Q: A methionine on one helix of the target, a response regulatory domain-containing protein, sits beneath a cluster of nanobody side chains. What surrounds it?

The target sequence is: MSSSIEHKTKRLLVVDDEYFNFEMLKAALASKFDVSYADSGQSCLASAIASPPDIILLDVCMPGLDGYDTCRMLKHTPETKNIPVVMVSGLESPSEKQAGFDAGCNAYVVKPFSVGALLEEINTVF

The starting nanobody is: EVQLVESGGGVVQPGGSLRLSCAASGFTFSNYNMYWYRQAAGIERELIASIFDDGEAVYVDSVKGRFTISRDNSENTMYLQMNSLRAEDTGLYYCAALSASPGPPSSKFELYWGQGTLVTVSS

This is the structural model for those sequences.
Amino acid sequence: MSSSIEHKTKRLLVVDDEYFNFEMLKAALASKFDVSYADSGQSCLASAIASPPDIILLDVCMPGLDGYDTCRMLKHTPETKNIPVVMVSGLESPSEKQAGFDAGCNAYVVKPFSVGALLEEINTVF
Amino acid sequence: EVQLVESGGGVVQPGGSLRLSCAASGFTFSNYNMYWYRQAAGIERELIASIFDDGEAVYVDSVKGRFTISRDNSENTMYLQMNSLRAEDTGLYYCAALSASPGPPSSKFELYWGQGTLVTVSS
């Protein structure tokens, strides 16, 4: 049986300025996704253009280019605008969530969350 | 041939202002997102501001409220107004362009760079 029958593992890019947060998400998600990492909004853009993931998990509170602005850039770039963006944040007010959707995110997950809840939200954007 | 030519750099004291220009040719300017990057000595080139084909702008934290990016599609030119300059703003300033049009996967020909203009902020 050939590789043409294989299920392709979806690629997921974690964008978070703290490496420990990436390692925790990778440990939780690696059984279902090919997980990669960007430590900033700028590196997210470069990575997503060069090797488009199937989904981006984007931290909101990052120095320099925050998650809202990173999402705006992704959604204005032809190579990346169709990639689903799930924002992950401790910011939970209605206005903070709305700012995420206004920036173009496809879902918004409030910390703290269970792995199961995160996976359910990820599945809603496919 | 695509060309991006930056100008307006120079030496200025802290608190001063400069206006950079990026003159573009060889592509339909209004179909491109435009960017300013900055490179300080010993540091990787960093994005500082973007202006999309629809005129929406994005800034990094370190320049918000001090820098204003703008574009004039009739003149094929992007600008960066830099106010309240600080020593850490010293560096080479590059403009860059990326097509805003959908199409095949990006190639090396869709991302263009200028040569840079030097800004020095010193007392």

A: That is target M73, flanked by the charged D69 and R72 and by H76. The nanobody covers this patch mainly with CDR2 and framework residues. All structures and binding outcomes here are computed, not measured. Numbering runs sequentially along each chain, and mutations are always in the nanobody.

Q: With the start as the current lead, what about Y to D at position 35 and S to G at position 50?

A: Y35 in CDR1 rests on target M73, which S50 in CDR2 grazes. Computed binding goes down. D35 only skims M73 and G50 has no lasting contact, although nanobody L47 gains contact with target L65. A carboxylate probably suits this greasy spot poorly, but either mutation could be responsible.

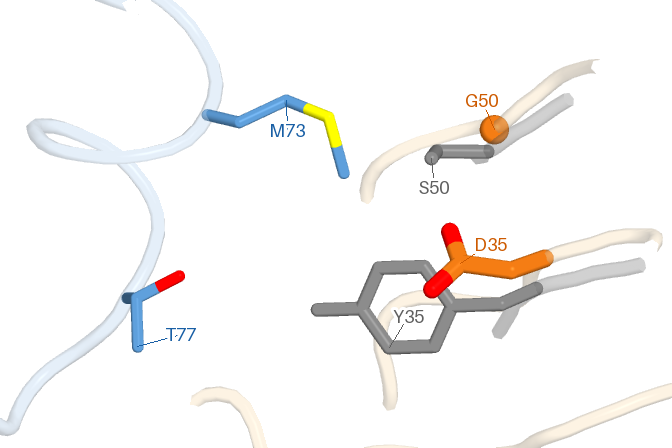
Y to D at position 35 and S to G at position 50, old side chains gray and new ones orange, with target M73 and T77 in blue. Dashes in these pictures mark polar contacts in a single prediction; the description keeps to bonds found in a majority of the models.

Q: And V to F at position 58 with S to P at position 106?

A: V58 in CDR2 nestles against target D69, R72 and M73; S106 in CDR3 has no stable contact. Predicted binding is greatly reduced, with no reliable placement on the target. Phenylalanine may be too large for the valine's niche.

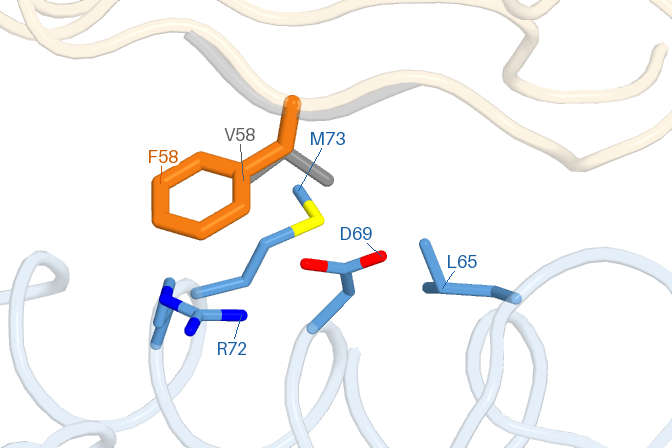
V to F at position 58, overlaid on the lead's pose, with target L65, D69, R72 and M73.

Q: What about D to N at position 54 and S to L at position 99?

A: D54 in CDR2 hydrogen-bonds to target H76, and S99 in CDR3 brushes target P78. The pair is predicted to be very damaging, and the binding geometry becomes uncertain. Asparagine keeps aspartate's shape without its charge, which may matter to the histidine.

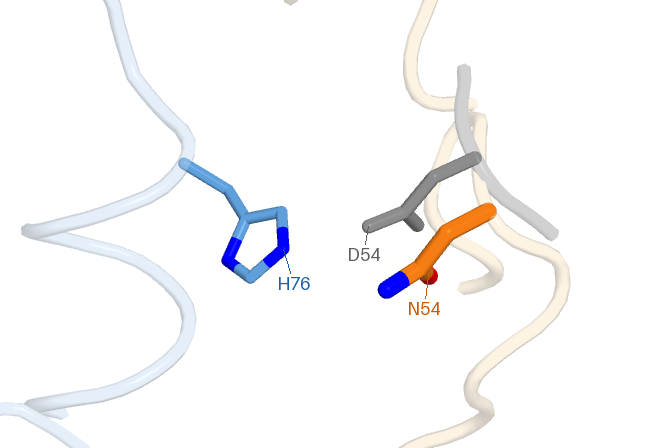
D to N at position 54, beside target H76.

Q: How about D to L at position 54 with E to Y at position 110?

A: D54 bonds to target H76, while E110 in CDR3 has no regular partner. Computed binding goes down sharply, and no convincing complex emerges. Leucine's side chain cannot hydrogen-bond, which plausibly contributes.

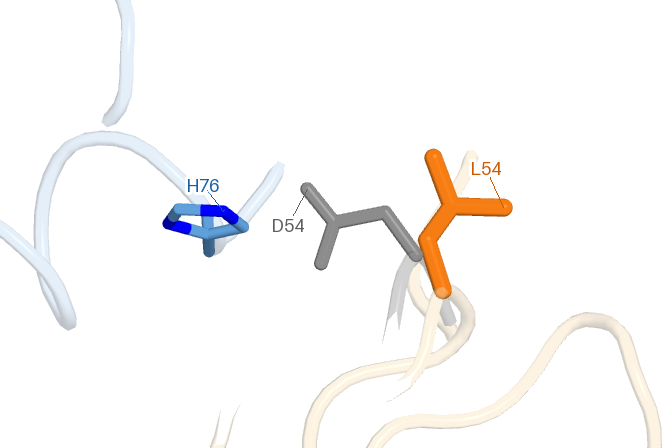
D to L at position 54, beside target H76.

Q: What happens with F to S at position 52 and E to L at position 56?

A: Both lie in CDR2, where F52 presses against target R72, M73 and H76, and E56 forms a salt bridge with that arginine. The variant is expected to reduce affinity greatly. Its placement is unresolved, perhaps because a broad ring and a complementary charge disappear together.

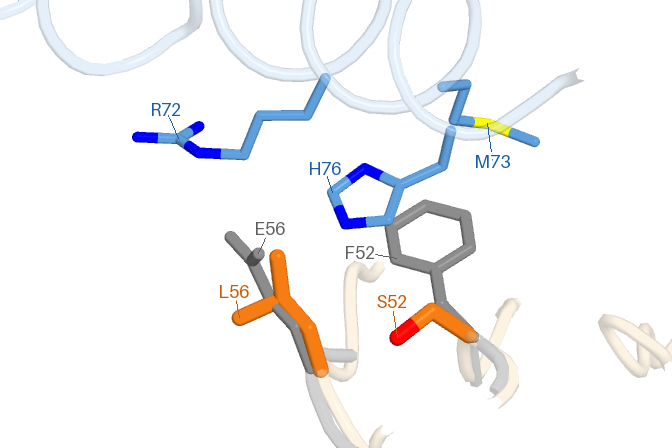
F to S at position 52 and E to L at position 56, overlaid on the lead's pose, with target R72, M73 and H76.

Q: And S to I at position 50 with F to T at position 52?

A: S50 grazes target M73, and F52 covers target R72, M73 and H76. Predicted binding is severely reduced, leaving no dependable model of the complex. A larger hydrophobic neighbour apparently cannot substitute for the ring.

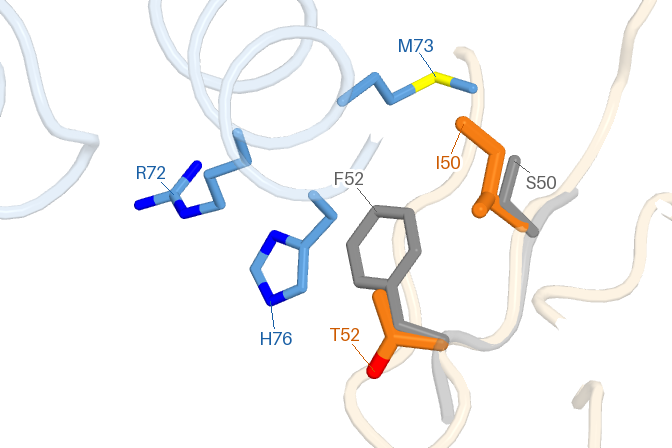
S to I at position 50 and F to T at position 52, overlaid on the lead's pose, with target R72, M73 and H76.

Q: What about N to K at position 31 and S to L at position 101?

A: N31 in CDR1 has no lasting contact, and S101 in CDR3 brushes target P78. Predicted binding is essentially unchanged, and the mutations are not kept. K31 stays free and L101 still only brushes P78, suggesting that both positions are peripheral.

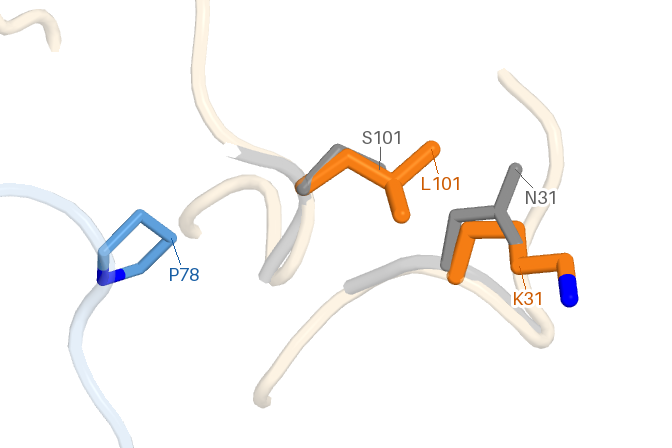
N to K at position 31 and S to L at position 101, with target P78.

Q: How does D to Y at position 54 fare with S to R at position 106?

A: D54 partners target H76, whereas S106 has no fixed partner. Computed binding goes down steeply, with no trustworthy arrangement of the proteins. Asparagine, leucine and tyrosine all remove the charge at 54, a plausible common cause, though none appears alone.

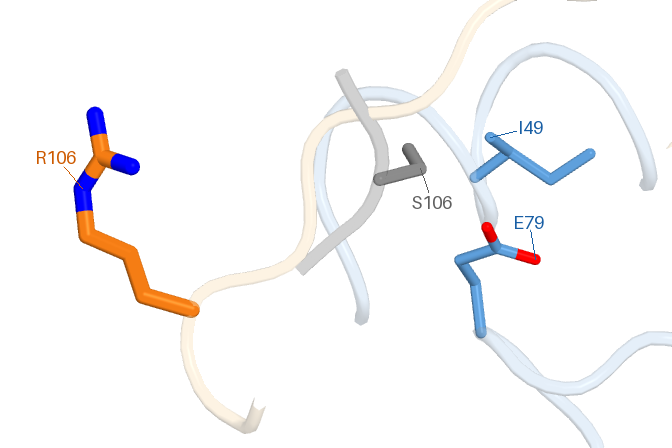
S to R at position 106, overlaid on the lead's pose, with target I49 and E79.

Q: And F to Y at position 52 with S to Y at position 106?

A: F52 lies against target R72, M73 and H76; S106 makes no consistent contact. The combination is predicted to be highly damaging, and its geometry is unclear. The added hydroxyl at 52, the bulk at 106 or both could be at fault.

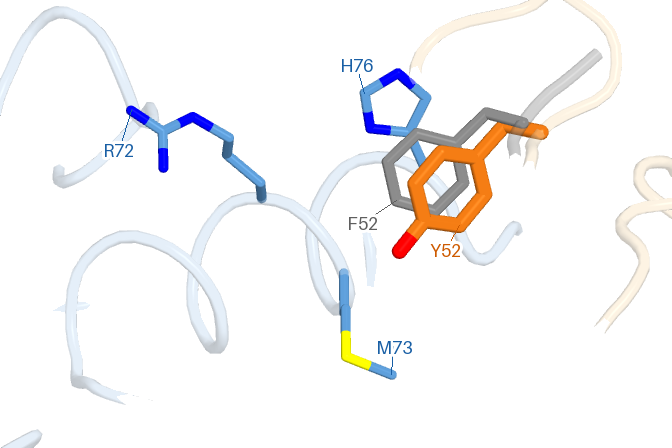
F to Y at position 52, with target R72, M73 and H76.

Q: What of F to E at position 52 and V to Y at position 58?

A: Together F52 and V58 cover target D69, R72, M73 and H76. Predicted binding is greatly reduced, and no credible placement remains. Putting charge beside the methionine while enlarging position 58 probably spoils a close hydrophobic fit.

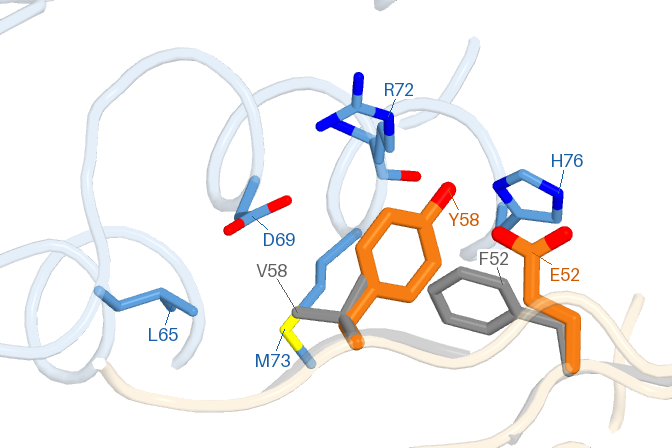
F to E at position 52 and V to Y at position 58, overlaid on the lead's pose, with target L65, D69, R72, M73 and H76.

Q: What about D to N at position 54 with E to D at position 56?

A: These acids engage target H76 and R72, respectively. The variant is expected to reduce affinity sharply, and its contacts cannot be assigned. Though conservative, the mutations remove a charge and shorten a side chain, so these pairings may need both charge and reach.

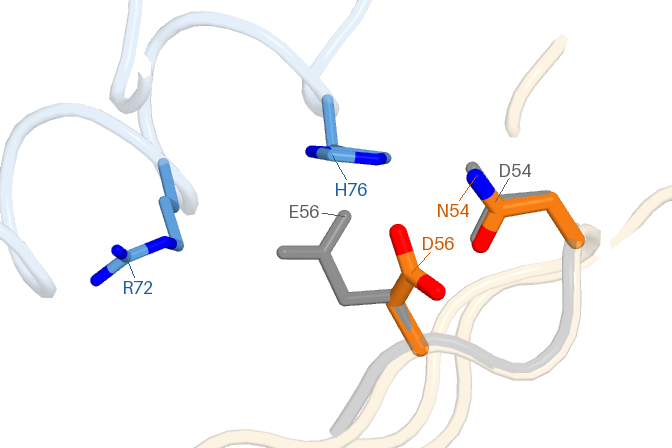
D to N at position 54 and E to D at position 56, overlaid on the lead's pose, with target R72 and H76.

Q: And K to E at position 108 with E to P at position 110?

A: Neither CDR3 residue holds a lasting contact. Computed binding goes up greatly, and this variant replaces the start as the current lead. E108 stays free, P110 lightly meets target I49 and E79, and nanobody L47 now leans on target Q42. Such small changes hardly explain the gain. Proline may stiffen the loop, or losing E110 may ease repulsion from target E79, but the mutations' effects cannot be separated.

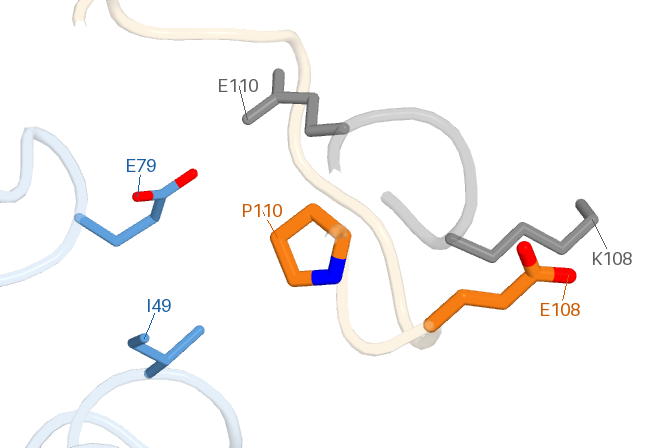
K to E at position 108 and E to P at position 110, with target I49 and E79.

Q: What about F to L at position 52 and A to I at position 100?

A: F52 spans target R72, M73 and H76, while A100 in CDR3 skims target P78. The pair is predicted to be very damaging, with no well-defined complex. Leucine is hydrophobic too, so the ring's flat shape may be what is missed.

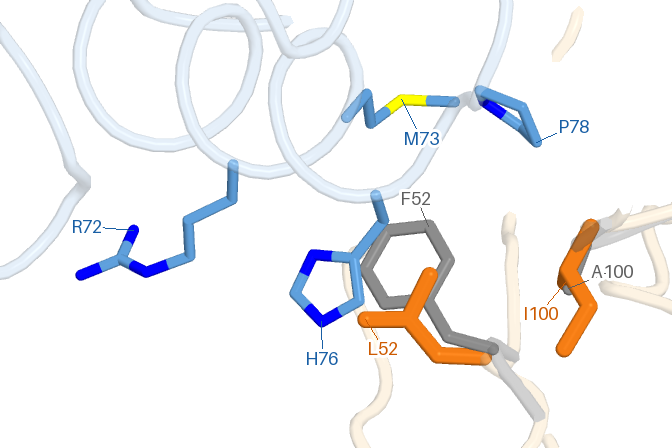
F to L at position 52 and A to I at position 100, overlaid on the lead's pose, with target R72, M73, H76 and P78.

Q: How about E to D at position 56 with A to Y at position 100?

A: E56 pairs with target R72, and A100 grazes target P78. Computed binding goes down a long way. D56 scarcely reaches the arginine and Y100 only grazes the proline, although nanobody S50 settles against target M73. The likeliest cause is the salt bridge lost with the shorter acid.

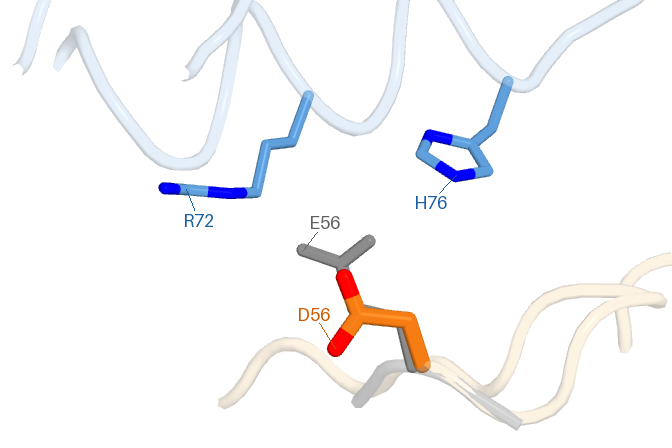
E to D at position 56, with target R72 and H76.

Q: And A to L at position 100 with S to G at position 101?

A: Both residues lightly touch target P78. Predicted binding is reduced. L100 now sits against P78, while G101 loses touch with the target. The contacts do not explain the drop; glycine may loosen the loop, or position 100 may accommodate bulk poorly.

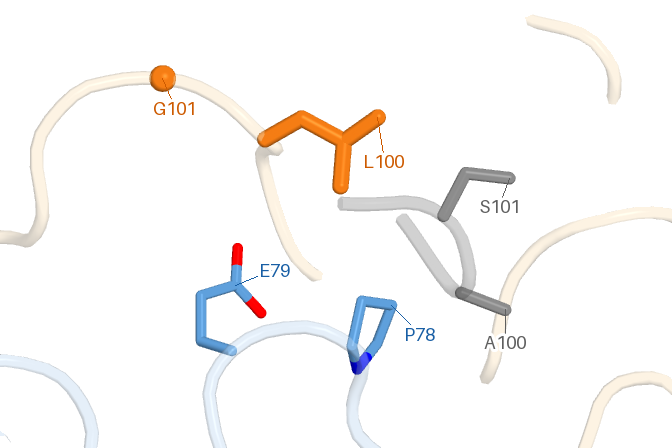
A to L at position 100 and S to G at position 101, the old nanobody overlaid on the new pose, with target P78 and E79.

Q: What about F to Y at both position 52 and position 109?

A: F52 contacts target R72, M73 and H76, and F109 in CDR3 rests on target I49. Computed binding goes down. Y52 loses target R72, and nanobody Y35 loses target M73, although Y109 adds target L45 and nanobody E56 gains a hydrogen bond to target H76. Disturbed central packing seems to outweigh those additions.

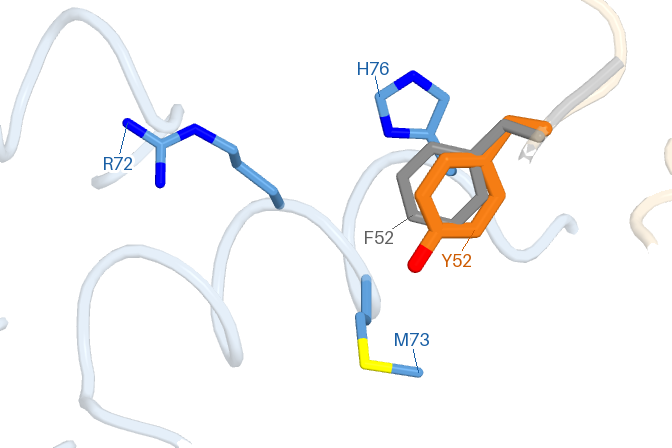
F to Y at position 52, with target R72, M73 and H76.

Q: And Y to S at position 35 with S to P at position 99?

A: Y35 rests on target M73, and S99 brushes target P78. The pair is predicted to be advantageous and joins the current lead. S35 has no stable contact and P99 still brushes P78, but nanobody S50 now lies against target M73, and nanobody K64 gains a salt bridge with target D66. The tyrosine thus appears dispensable here: a small neutral residue may let the interface resettle, and proline may steady CDR3.

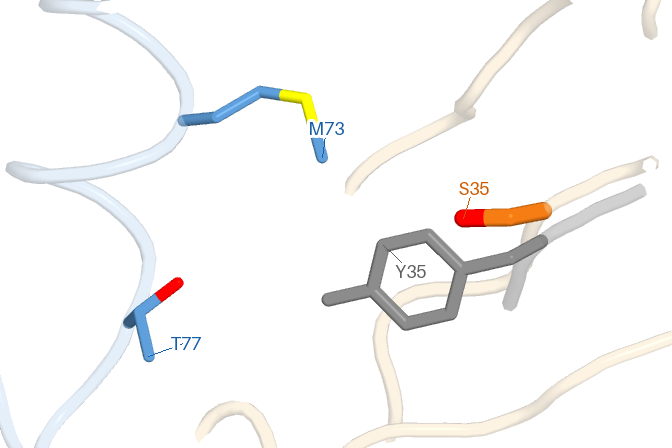
Y to S at position 35, with target M73 and T77.

Q: What about L to Q at position 98 and S to Y at position 107?

A: In CDR3, L98 lies against target T77, and S107 skims target I49 and A50. Predicted binding is improved, making this the current lead. Q98 grazes target I49 and E79, and Y107 keeps the serine's light contacts, while nanobody F109 gains target M73 and T77. The benefit may be indirect, with the ring taking space the leucine vacates.

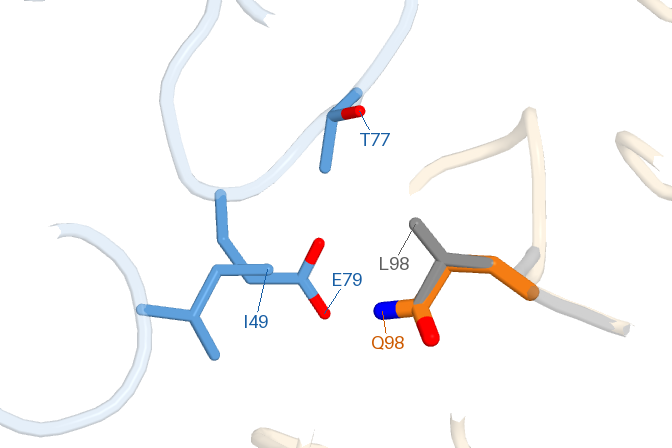
L to Q at position 98, with target I49, T77 and E79.

Q: Which design ranks highest overall?

A: That last variant, with a confidently modelled interface and predicted binding greatly improved over the start. It carries S35, Q98, P99, Y107, E108 and P110.

Its sequence is: EVQLVESGGGVVQPGGSLRLSCAASGFTFSNYNMSWYRQAAGIERELIASIFDDGEAVYVDSVKGRFTISRDNSENTMYLQMNSLRAEDTGLYYCAAQPASPGPPSYEFPLYWGQGTLVTVSS

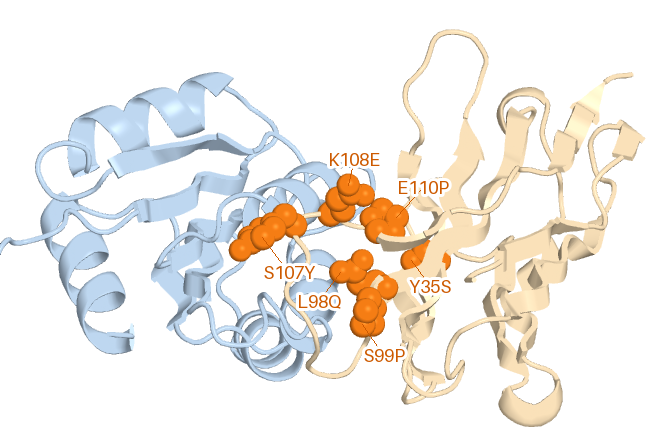
The whole final complex, target pale blue and nanobody pale orange, with side chains that differ from the start as orange spheres.

Q: What does this target want from a binder?

A: The predictions favor a closely fitted CDR2: phenylalanine at 52 and a compact valine at 58 around target M73, aspartate at 54 for target H76, and a glutamate at 56 long enough to reach target R72.

Around that core, nanobody N33 bonds to the backbone of target H76, and nanobody R45 and L47 make backbone hydrogen bonds with target Q42. Hydrophobic L47 and V60 cover target L65, nanobody D61 bonds to target G64, and positively charged K64 pairs with target D66 and D69. In CDR3, the predictions favor an aromatic F109 across target L45, I49, M73 and T77, with prolines at 99 and 110 that may shape the loop.

They disfavor replacing F52, enlarging V58 or A100, neutralizing D54 and shortening E56, while position 35 accepts a small neutral residue. Since the mutations all come in pairs, each single-position preference remains an inference.